Q: What is the target?

A: A response regulator transcription factor from Myxococcia, possibly just one domain of it. The site is a helical face and its adjoining loops.

Q: The target sequence is: MIARVLVIDDDEYIRRALARSLTHAGFEVTTATGSTPAMELTHLFDLVVCDYNLGSDANGADVVRHFKAQYAGHIYCAVLSGEDDPMTRNECLAAGADDVFVKPASPRELKQRLLAAALELRSVAA

The starting antibody Fv is: VH: EVQLVESGGGLIQPGGSLRLSCAASGLTFSYNAMHWVRQAPGKGLEWVSVLSVRGDTNYADSVKGRFTISRNNSKNTLYLQMNSLRAEDTAIYYCARARGWALDSWGQGTLVTVSS VL: DIQMTQSPSSVSASVGDRVTITCRASQGISKALAWYQQKPGKAPQLLIYAASSLASGVPPRFSGSGSGTDFTLTITSLQPEDFASYYCQQLDYYGIITFGGGTKVEIK

The two are predicted to dock like this:
């Protein structure tokens, strides 16, 4: 197991596809259907991948701010956005997002960034 | 019911050390970030330190290098080791749990007086 | 560093008055703002989180509003138990907290 990753997306198909892809790559994957279920989880995570639009009051930037605050900044957070929108990108970066990907994100690029982030977190924790 | 109880405060001379404890019931520390917040007599609230869910730490500049936050999960207890104490560290020290971008549970506080 | 500017520092009011307290963040914090009430000799208690959500057991005469940089706490009909100090608070993505300077609500 490489790292613990939380995948947050309200779209069941996307959530399942990401979870399967990352599990095959060697990650321990937990999923959540939205912002509230995600923020109530009590598991520890190393990485968060969160859709920007979650169909609720809180968006992916809000979710990033939550996890960054609870982890004192020591958690990788990526947001997946449906639009190449500078305002959305800037909102996510201001909340502490490490990366913002425009969907459909390259599965290879996403996995490579998650692996790199996992290795960086282990190096700092040592 | 969540309950946080601080202890370990007292009178100490400048340059001395104290360790504060915060015993918790009704919560598990590894689920939420825990904070220390202090309040000098007649003054406002001042953040001191955070211990994250994974054990990472941050400190206010005024205490960095002198104070260390830690926990013992088997005892469900949070600690603040305070070294090289100064008169300006005189305050009531509260422990608190972070939830929903807020400190939703606070202890009653323990008084630390640093005086010759 | 995010700074929180809270005003006024004190207000004298009578029972039944409307009291408004403001807090301004030096940069945008979205809805990541809380309000606390502290009575003399007691620990602070959470009043409002996420800018406008009332904590459990908080009476509806308290309300919070705002997003981004400008936030307001309103007490619509002041009661004797509301004479206290009030603090706003932000929590940033490093887990660092900044409090406003506080507002003391006193009986006129």
């Amino acid at each position: 197991m490489i790292a613990r990753v939380l995948v947050i997306d309200d779209d069941e198909y996307i959530r399942r596809a990401l979870a399967r892809s990352l599990t095959h790559a060697g990650f321990e994957v937990t999923t959540a259907t939205g912002s509230t279920p995600a923020m109530e989880l009590t598991h520890l995570f190393d990485l968060v991948v969160c859709d920007y639009n979650l169909g609720s009051d809180a968006n992916g930037a809000d979710v990033v701010r939550h996890f960054k605050a609870q982890y004192a900044g020591h958690i990788y957070c990526a947001v997946l956005s449906g639009e190449d929108d500078p305002m959305t990108r800037n909102e996510c970066l201001a909340a502490g997002a490490d990366d913002v990907f425009v969907k459909p994100a390259s599965p290879r690029e996403l996995k490579q960034r998650l692996l790199a982030a996992a290795l960086e977190l282990r190096s700092v924790a040592a | 019911e969540v309950q946080l109880v601080e202890s370990g405060g007292g009178l100490i001379q400048p340059g001395g050390s104290l360790r504060l404890s915060c015993a918790a019931s009704g919560l598990t520390f590894s689920y939420n970030a825990m904070h220390w917040v202090r309040q000098a007599p007649g003054k406002g609230l001042e953040w001191v330190s955070v211990l994250s869910v994974r054990g990472d730490t941050n400190y206010a500049d005024s205490v960095k290098g002198r104070f260390t936050i830690s926990r013992n999960n088997s005892k469900n207890t949070l600690y603040l080791q305070m070294n090289s104490l100064r008169a300006e560290d005189t305050a009531i020290y509260y422990c608190a749990r972070a939830r929903g971008w807020a400190l939703d549970s606070w202890g009653q506080g323990t008084l630390v007086t640093v005086s010759s | 560093d995010i700074q929180m500017t809270q005003s006024p520092s004190s207000v004298s009011a009578s029972v039944g008055d409307r009291v408004t307290i403001t807090c301004r963040a030096s940069q945008g914090i979205s809805k990541a703002l809380a309000w606390y009430q502290q009575k003399p000799g007691k620990a602070p208690q959470l009043l409002i989180y996420a800018a406008s959500s009332l904590a459990s057991g908080v009476p509806p005469r308290f309300s919070g509003s705002g997003s981004g940089t400008d936030f307001t706490l309103t007490i619509t009909s002041l009661q004797p138990e509301d004479f206290a100090s009030y603090y706003c608070q932000q929590l940033d993505y490093y887990g660092i907290i900044t409090f406003g300077g506080g507002t003391k609500v006193e009986i006129k």

How does it sit?

A: Numbering is sequential along each chain; binder residues are marked VH or VL, and all others are the target's. VH CDR-H2 covers the stretch from Q70 to H74, while VL CDR-L3 lies against K68, A69 and A94 to G96. All structures here are modelled, and the effects on binding are predictions drawn from them rather than measurements.

Q: The first candidate is VH D56->R, in CDR-H2, where the aspartate rests against H74. What happens?

A: Predicted affinity is far lower, so the start remains the incumbent. No reliable pose emerges. A long cation may be unwelcome near VH R54, which already lies close to the target's R4.

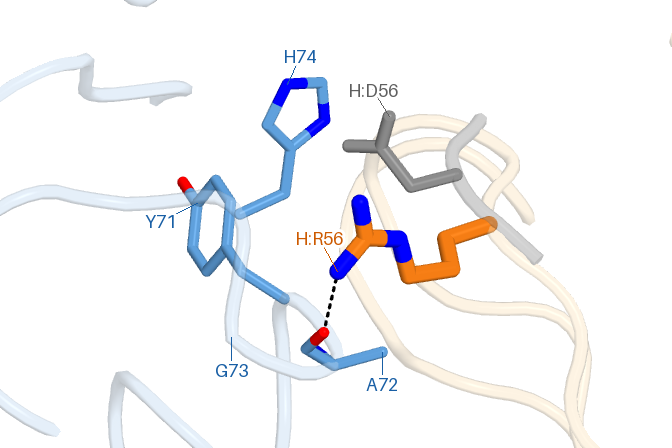
VH D56->R beside Y71 to H74, with the old side chain gray, the new one orange and target residues blue. Only one of the repeated predictions is pictured each time, with dashes for its possible hydrogen bonds; only those that persist from model to model count as bonds in the text.

Q: What about VH V50->L? This CDR-H2 valine only grazes A72.

A: Predicted affinity rises, making this the incumbent. Leucine still just brushes A72, while VL Y93 gains a backbone hydrogen bond with A69. The longer hydrophobic side chain may fill space better, though the contacts hardly show it.

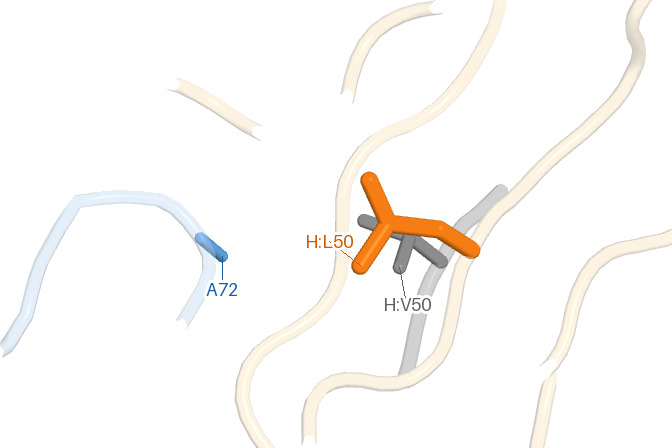
VH V50->L near A72.

Q: And VH G100->F, in CDR-H3, where glycine skims H66 and Q70?

A: Predicted affinity is higher, and the change carries forward. The ring settles against M39 and E40, and VH R99 gains a salt bridge with E40. Phenylalanine probably buries helix surface that glycine cannot reach.

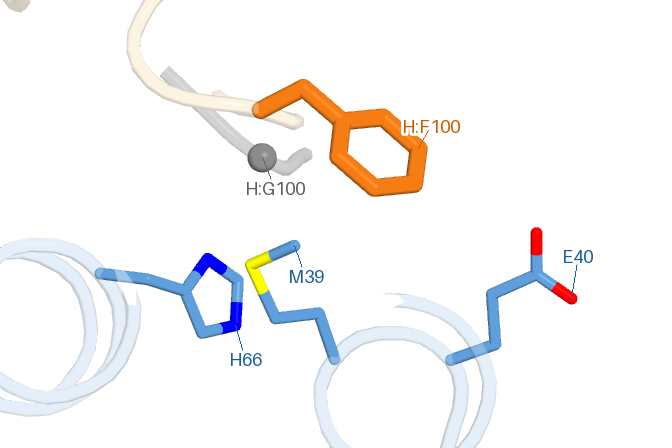
VH G100->F with M39, E40 and H66.

Q: Next come VH Y31->E and VL S30->G. The CDR-H1 tyrosine contacts T42; the CDR-L1 serine grazes D62 and E91.

A: Together they raise predicted affinity and join the incumbent. Glutamate keeps the T42 contact, and glycine brushes D62 and R65. VL I29 gains a backbone hydrogen bond to R65, while VL K31 loses its bond to the D57 backbone. Glycine may let the loop settle differently, but neither change can be credited alone.

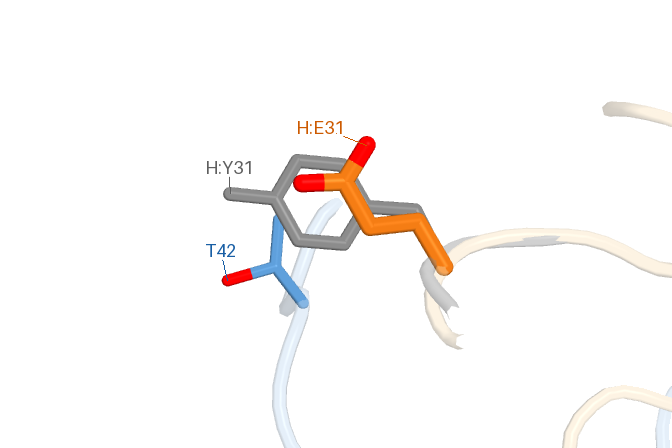
VH Y31->E beside T42.

Q: How does VH D56->T fare with VL Y93->W? The aspartate meets H74, and the CDR-L3 tyrosine covers K68, A94, A95 and G96.

A: The pair is rejected, with much lower predicted affinity. Threonine still meets H74. Tryptophan trades A94 for G73 and forms a backbone hydrogen bond with A69. Either the lost charge or the bigger ring could be responsible.

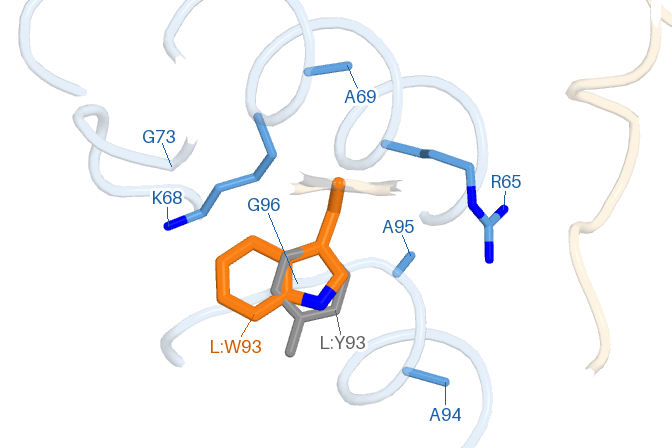
VL Y93->W among K68, A69, G73 and A94 to G96.

Q: And VL K31->R? This CDR-L1 lysine leans on D62 and bonds to it through its backbone.

A: Predicted affinity is about the same, and the incumbent stays. Arginine keeps that bond, shifts its packing to D57 and forms a salt bridge there; VH F100 also reaches T36. Perhaps the ion pair barely repays the cost of shedding water.

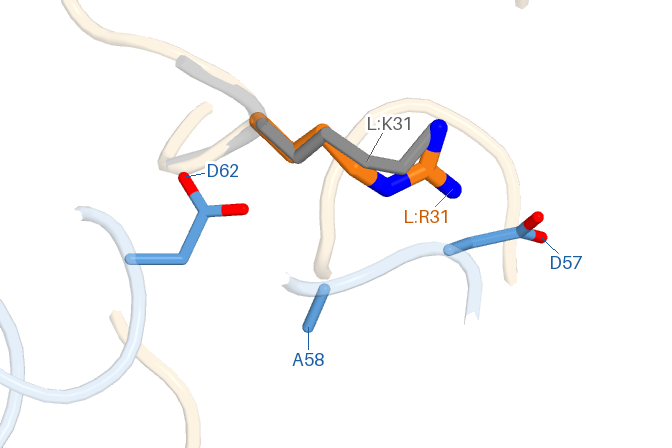
VL K31->R with D57, A58 and D62.

Q: What of VL G28->W with VL Y94->F? The CDR-L1 glycine's backbone bonds to R65, and the CDR-L3 tyrosine skims A69, A72 and G73.

A: Predicted affinity hardly moves, so neither is kept. Both new residues repeat the old contacts, while the VH R54 salt bridge with D46 and the VL I29 bond to R65 disappear. The contacts do not explain why those losses cost so little.

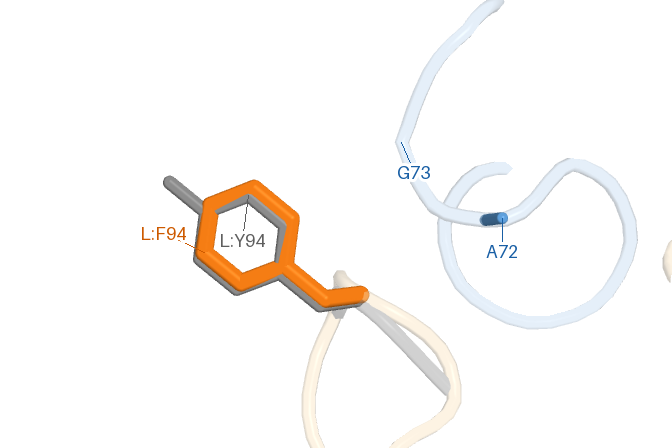
VL Y94->F near A72 and G73.

Q: Suppose VH L50->A, where the incumbent's leucine now nestles against A72?

A: That lowers predicted affinity, so leucine stays. Alanine makes no lasting target contact, although VL Y93 gains the backbone bond with A69. The order of leucine, valine and alanine is not fully established, but leucine outdoes both, suggesting that hydrophobic reach matters more than that bond.

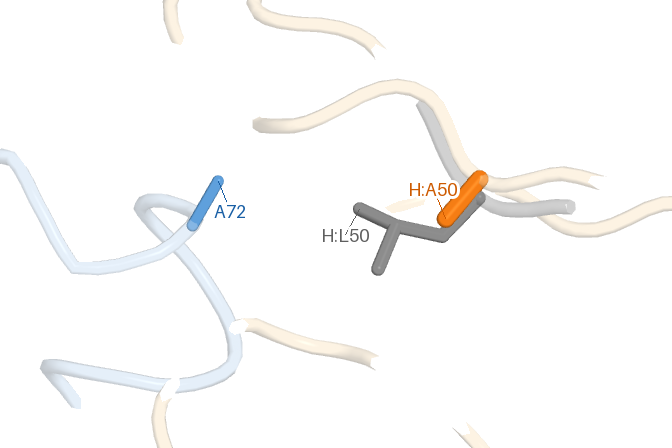
VH L50->A near A72.

Q: And VL G30->W, where glycine lightly contacts D62 and R65?

A: Predicted affinity falls sharply, and glycine stays. Tryptophan presses against both residues, but VL I29 loses its bond to R65, VL Y93 loses A94, and VH W101 loses M39. The bulk probably displaces the binder, sacrificing better contacts elsewhere.

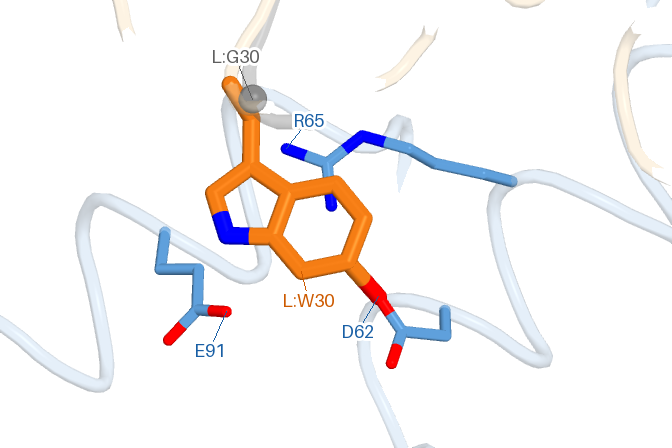
VL G30->W with D62, R65 and E91, the old binder overlaid on the new pose.

Q: Now take VH S52->L with VH F100->H. The CDR-H2 serine sits against Y71 and A72, the phenylalanine against M39 and E40.

A: With far lower predicted affinity, this candidate is dropped. It has no dependable pose. Leucine may crowd the target, or the more polar histidine may suit M39 poorly; the pair cannot separate these explanations.

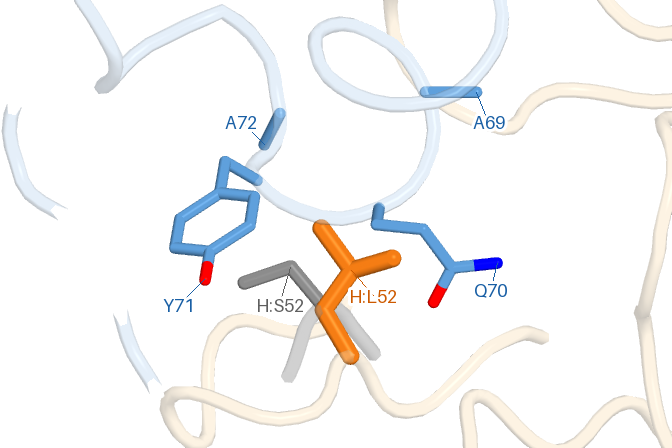
VH S52->L beside A69 to A72.

Q: What does VL Y93->F do, given tyrosine's contacts with K68 and A94 to G96?

A: It leaves predicted affinity essentially level, and the incumbent stands. Phenylalanine keeps all those contacts and makes a backbone hydrogen bond with G73. The ring seems to do the work, with the hydroxyl dispensable.

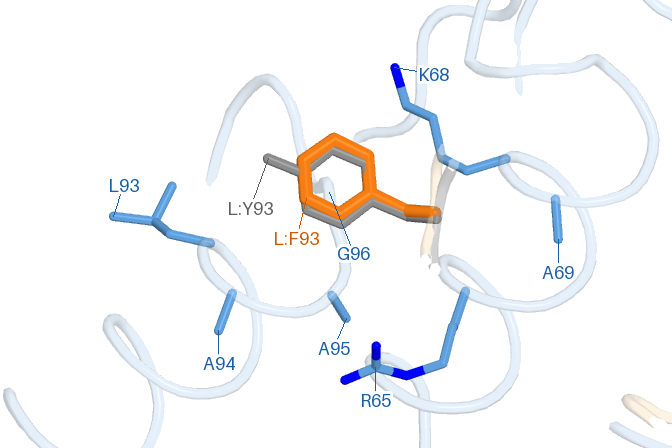
VL Y93->F among R65, K68, A69 and L93 to G96.

Q: And VH S52->R, again replacing the serine against Y71 and A72?

A: Much lower predicted affinity rules it out, and the model cannot place the binder with confidence. As may be true for leucine, there is probably too little room for a large side chain here.

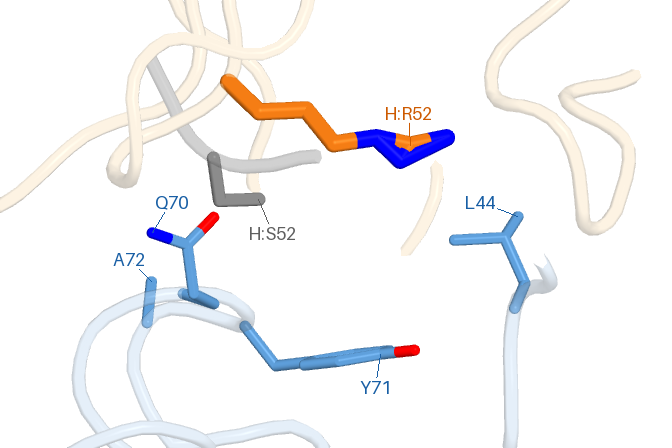
VH S52->R with L44, Q70, Y71 and A72.

Q: How about VL I29->L, whose CDR-L1 backbone bonds to R65?

A: Predicted affinity is virtually unchanged, so isoleucine remains. The bond survives, and VH F100 adds contact with T36. A backbone interaction plausibly tolerates swapping one similar hydrophobic side chain for another.

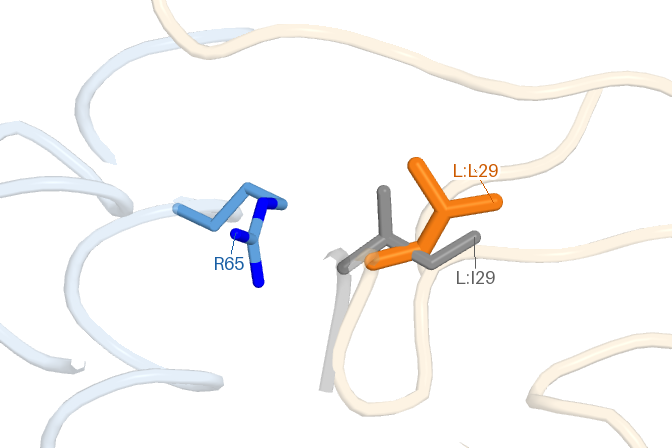
VL I29->L beside R65.

Q: And VH D56->Q with VL D92->W? The first aspartate rests on H74; the second, in CDR-L3, grazes R65 and A69.

A: Predicted affinity is lower, and the incumbent holds. Glutamine retains H74, while tryptophan only brushes A69. VL Y93 gains the A69 backbone bond, and VL Y94 contacts G73. Removing either acid could hurt, since both lie near potentially positive target residues.

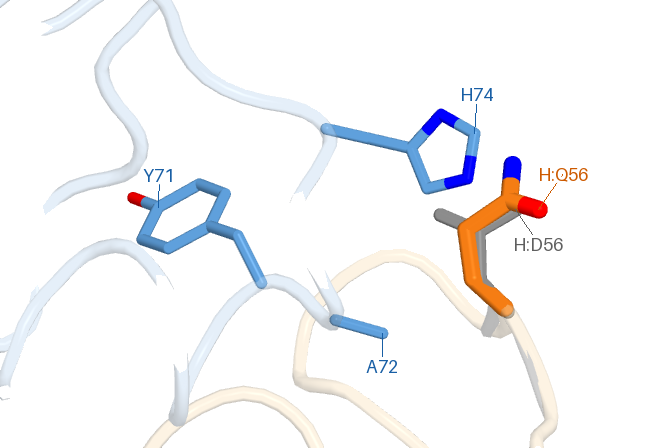
VH D56->Q with Y71, A72 and H74.

Q: Which design is best overall?

A: The one combining VH Y31->E, VH V50->L, VH G100->F and VL S30->G. Its modelled interface is confident, and its predicted affinity is far higher than the start's.

Its sequence is: VH: EVQLVESGGGLIQPGGSLRLSCAASGLTFSENAMHWVRQAPGKGLEWVSLLSVRGDTNYADSVKGRFTISRNNSKNTLYLQMNSLRAEDTAIYYCARARFWALDSWGQGTLVTVSS VL: DIQMTQSPSSVSASVGDRVTITCRASQGIGKALAWYQQKPGKAPQLLIYAASSLASGVPPRFSGSGSGTDFTLTITSLQPEDFASYYCQQLDYYGIITFGGGTKVEIK

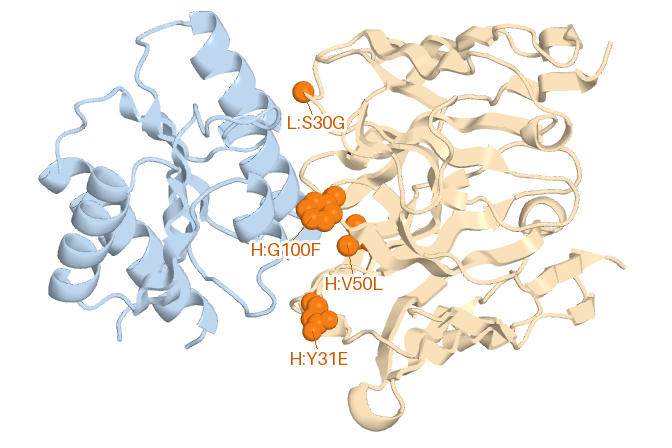
The final complex, target pale blue and binder pale orange, with side chains that differ from the start as orange spheres.

Q: What does this target want from a binder?

A: The predictions favor hydrophobic packing around a hydrogen-bonded core. In that core, the backbones of VH A33, VH V53 and VH A98 hold Q70, VH R54 engages F45, D46 and H74, and the CDR-L1 backbone binds D62 and R65. VH W101 spans M39, D62, R65 and H66. None of those VH residues is varied here, so their importance is inferred from contacts.

Favored side chains are leucine at VH 50 against A72, phenylalanine at VH 100 against M39 and E40, and tyrosine or phenylalanine at VL 93. Keep VH 52 and VL 30 small, and avoid bulk at either. Keep aspartate at VH 56 too: every candidate replacing it has lower predicted affinity, though only arginine is tested alone.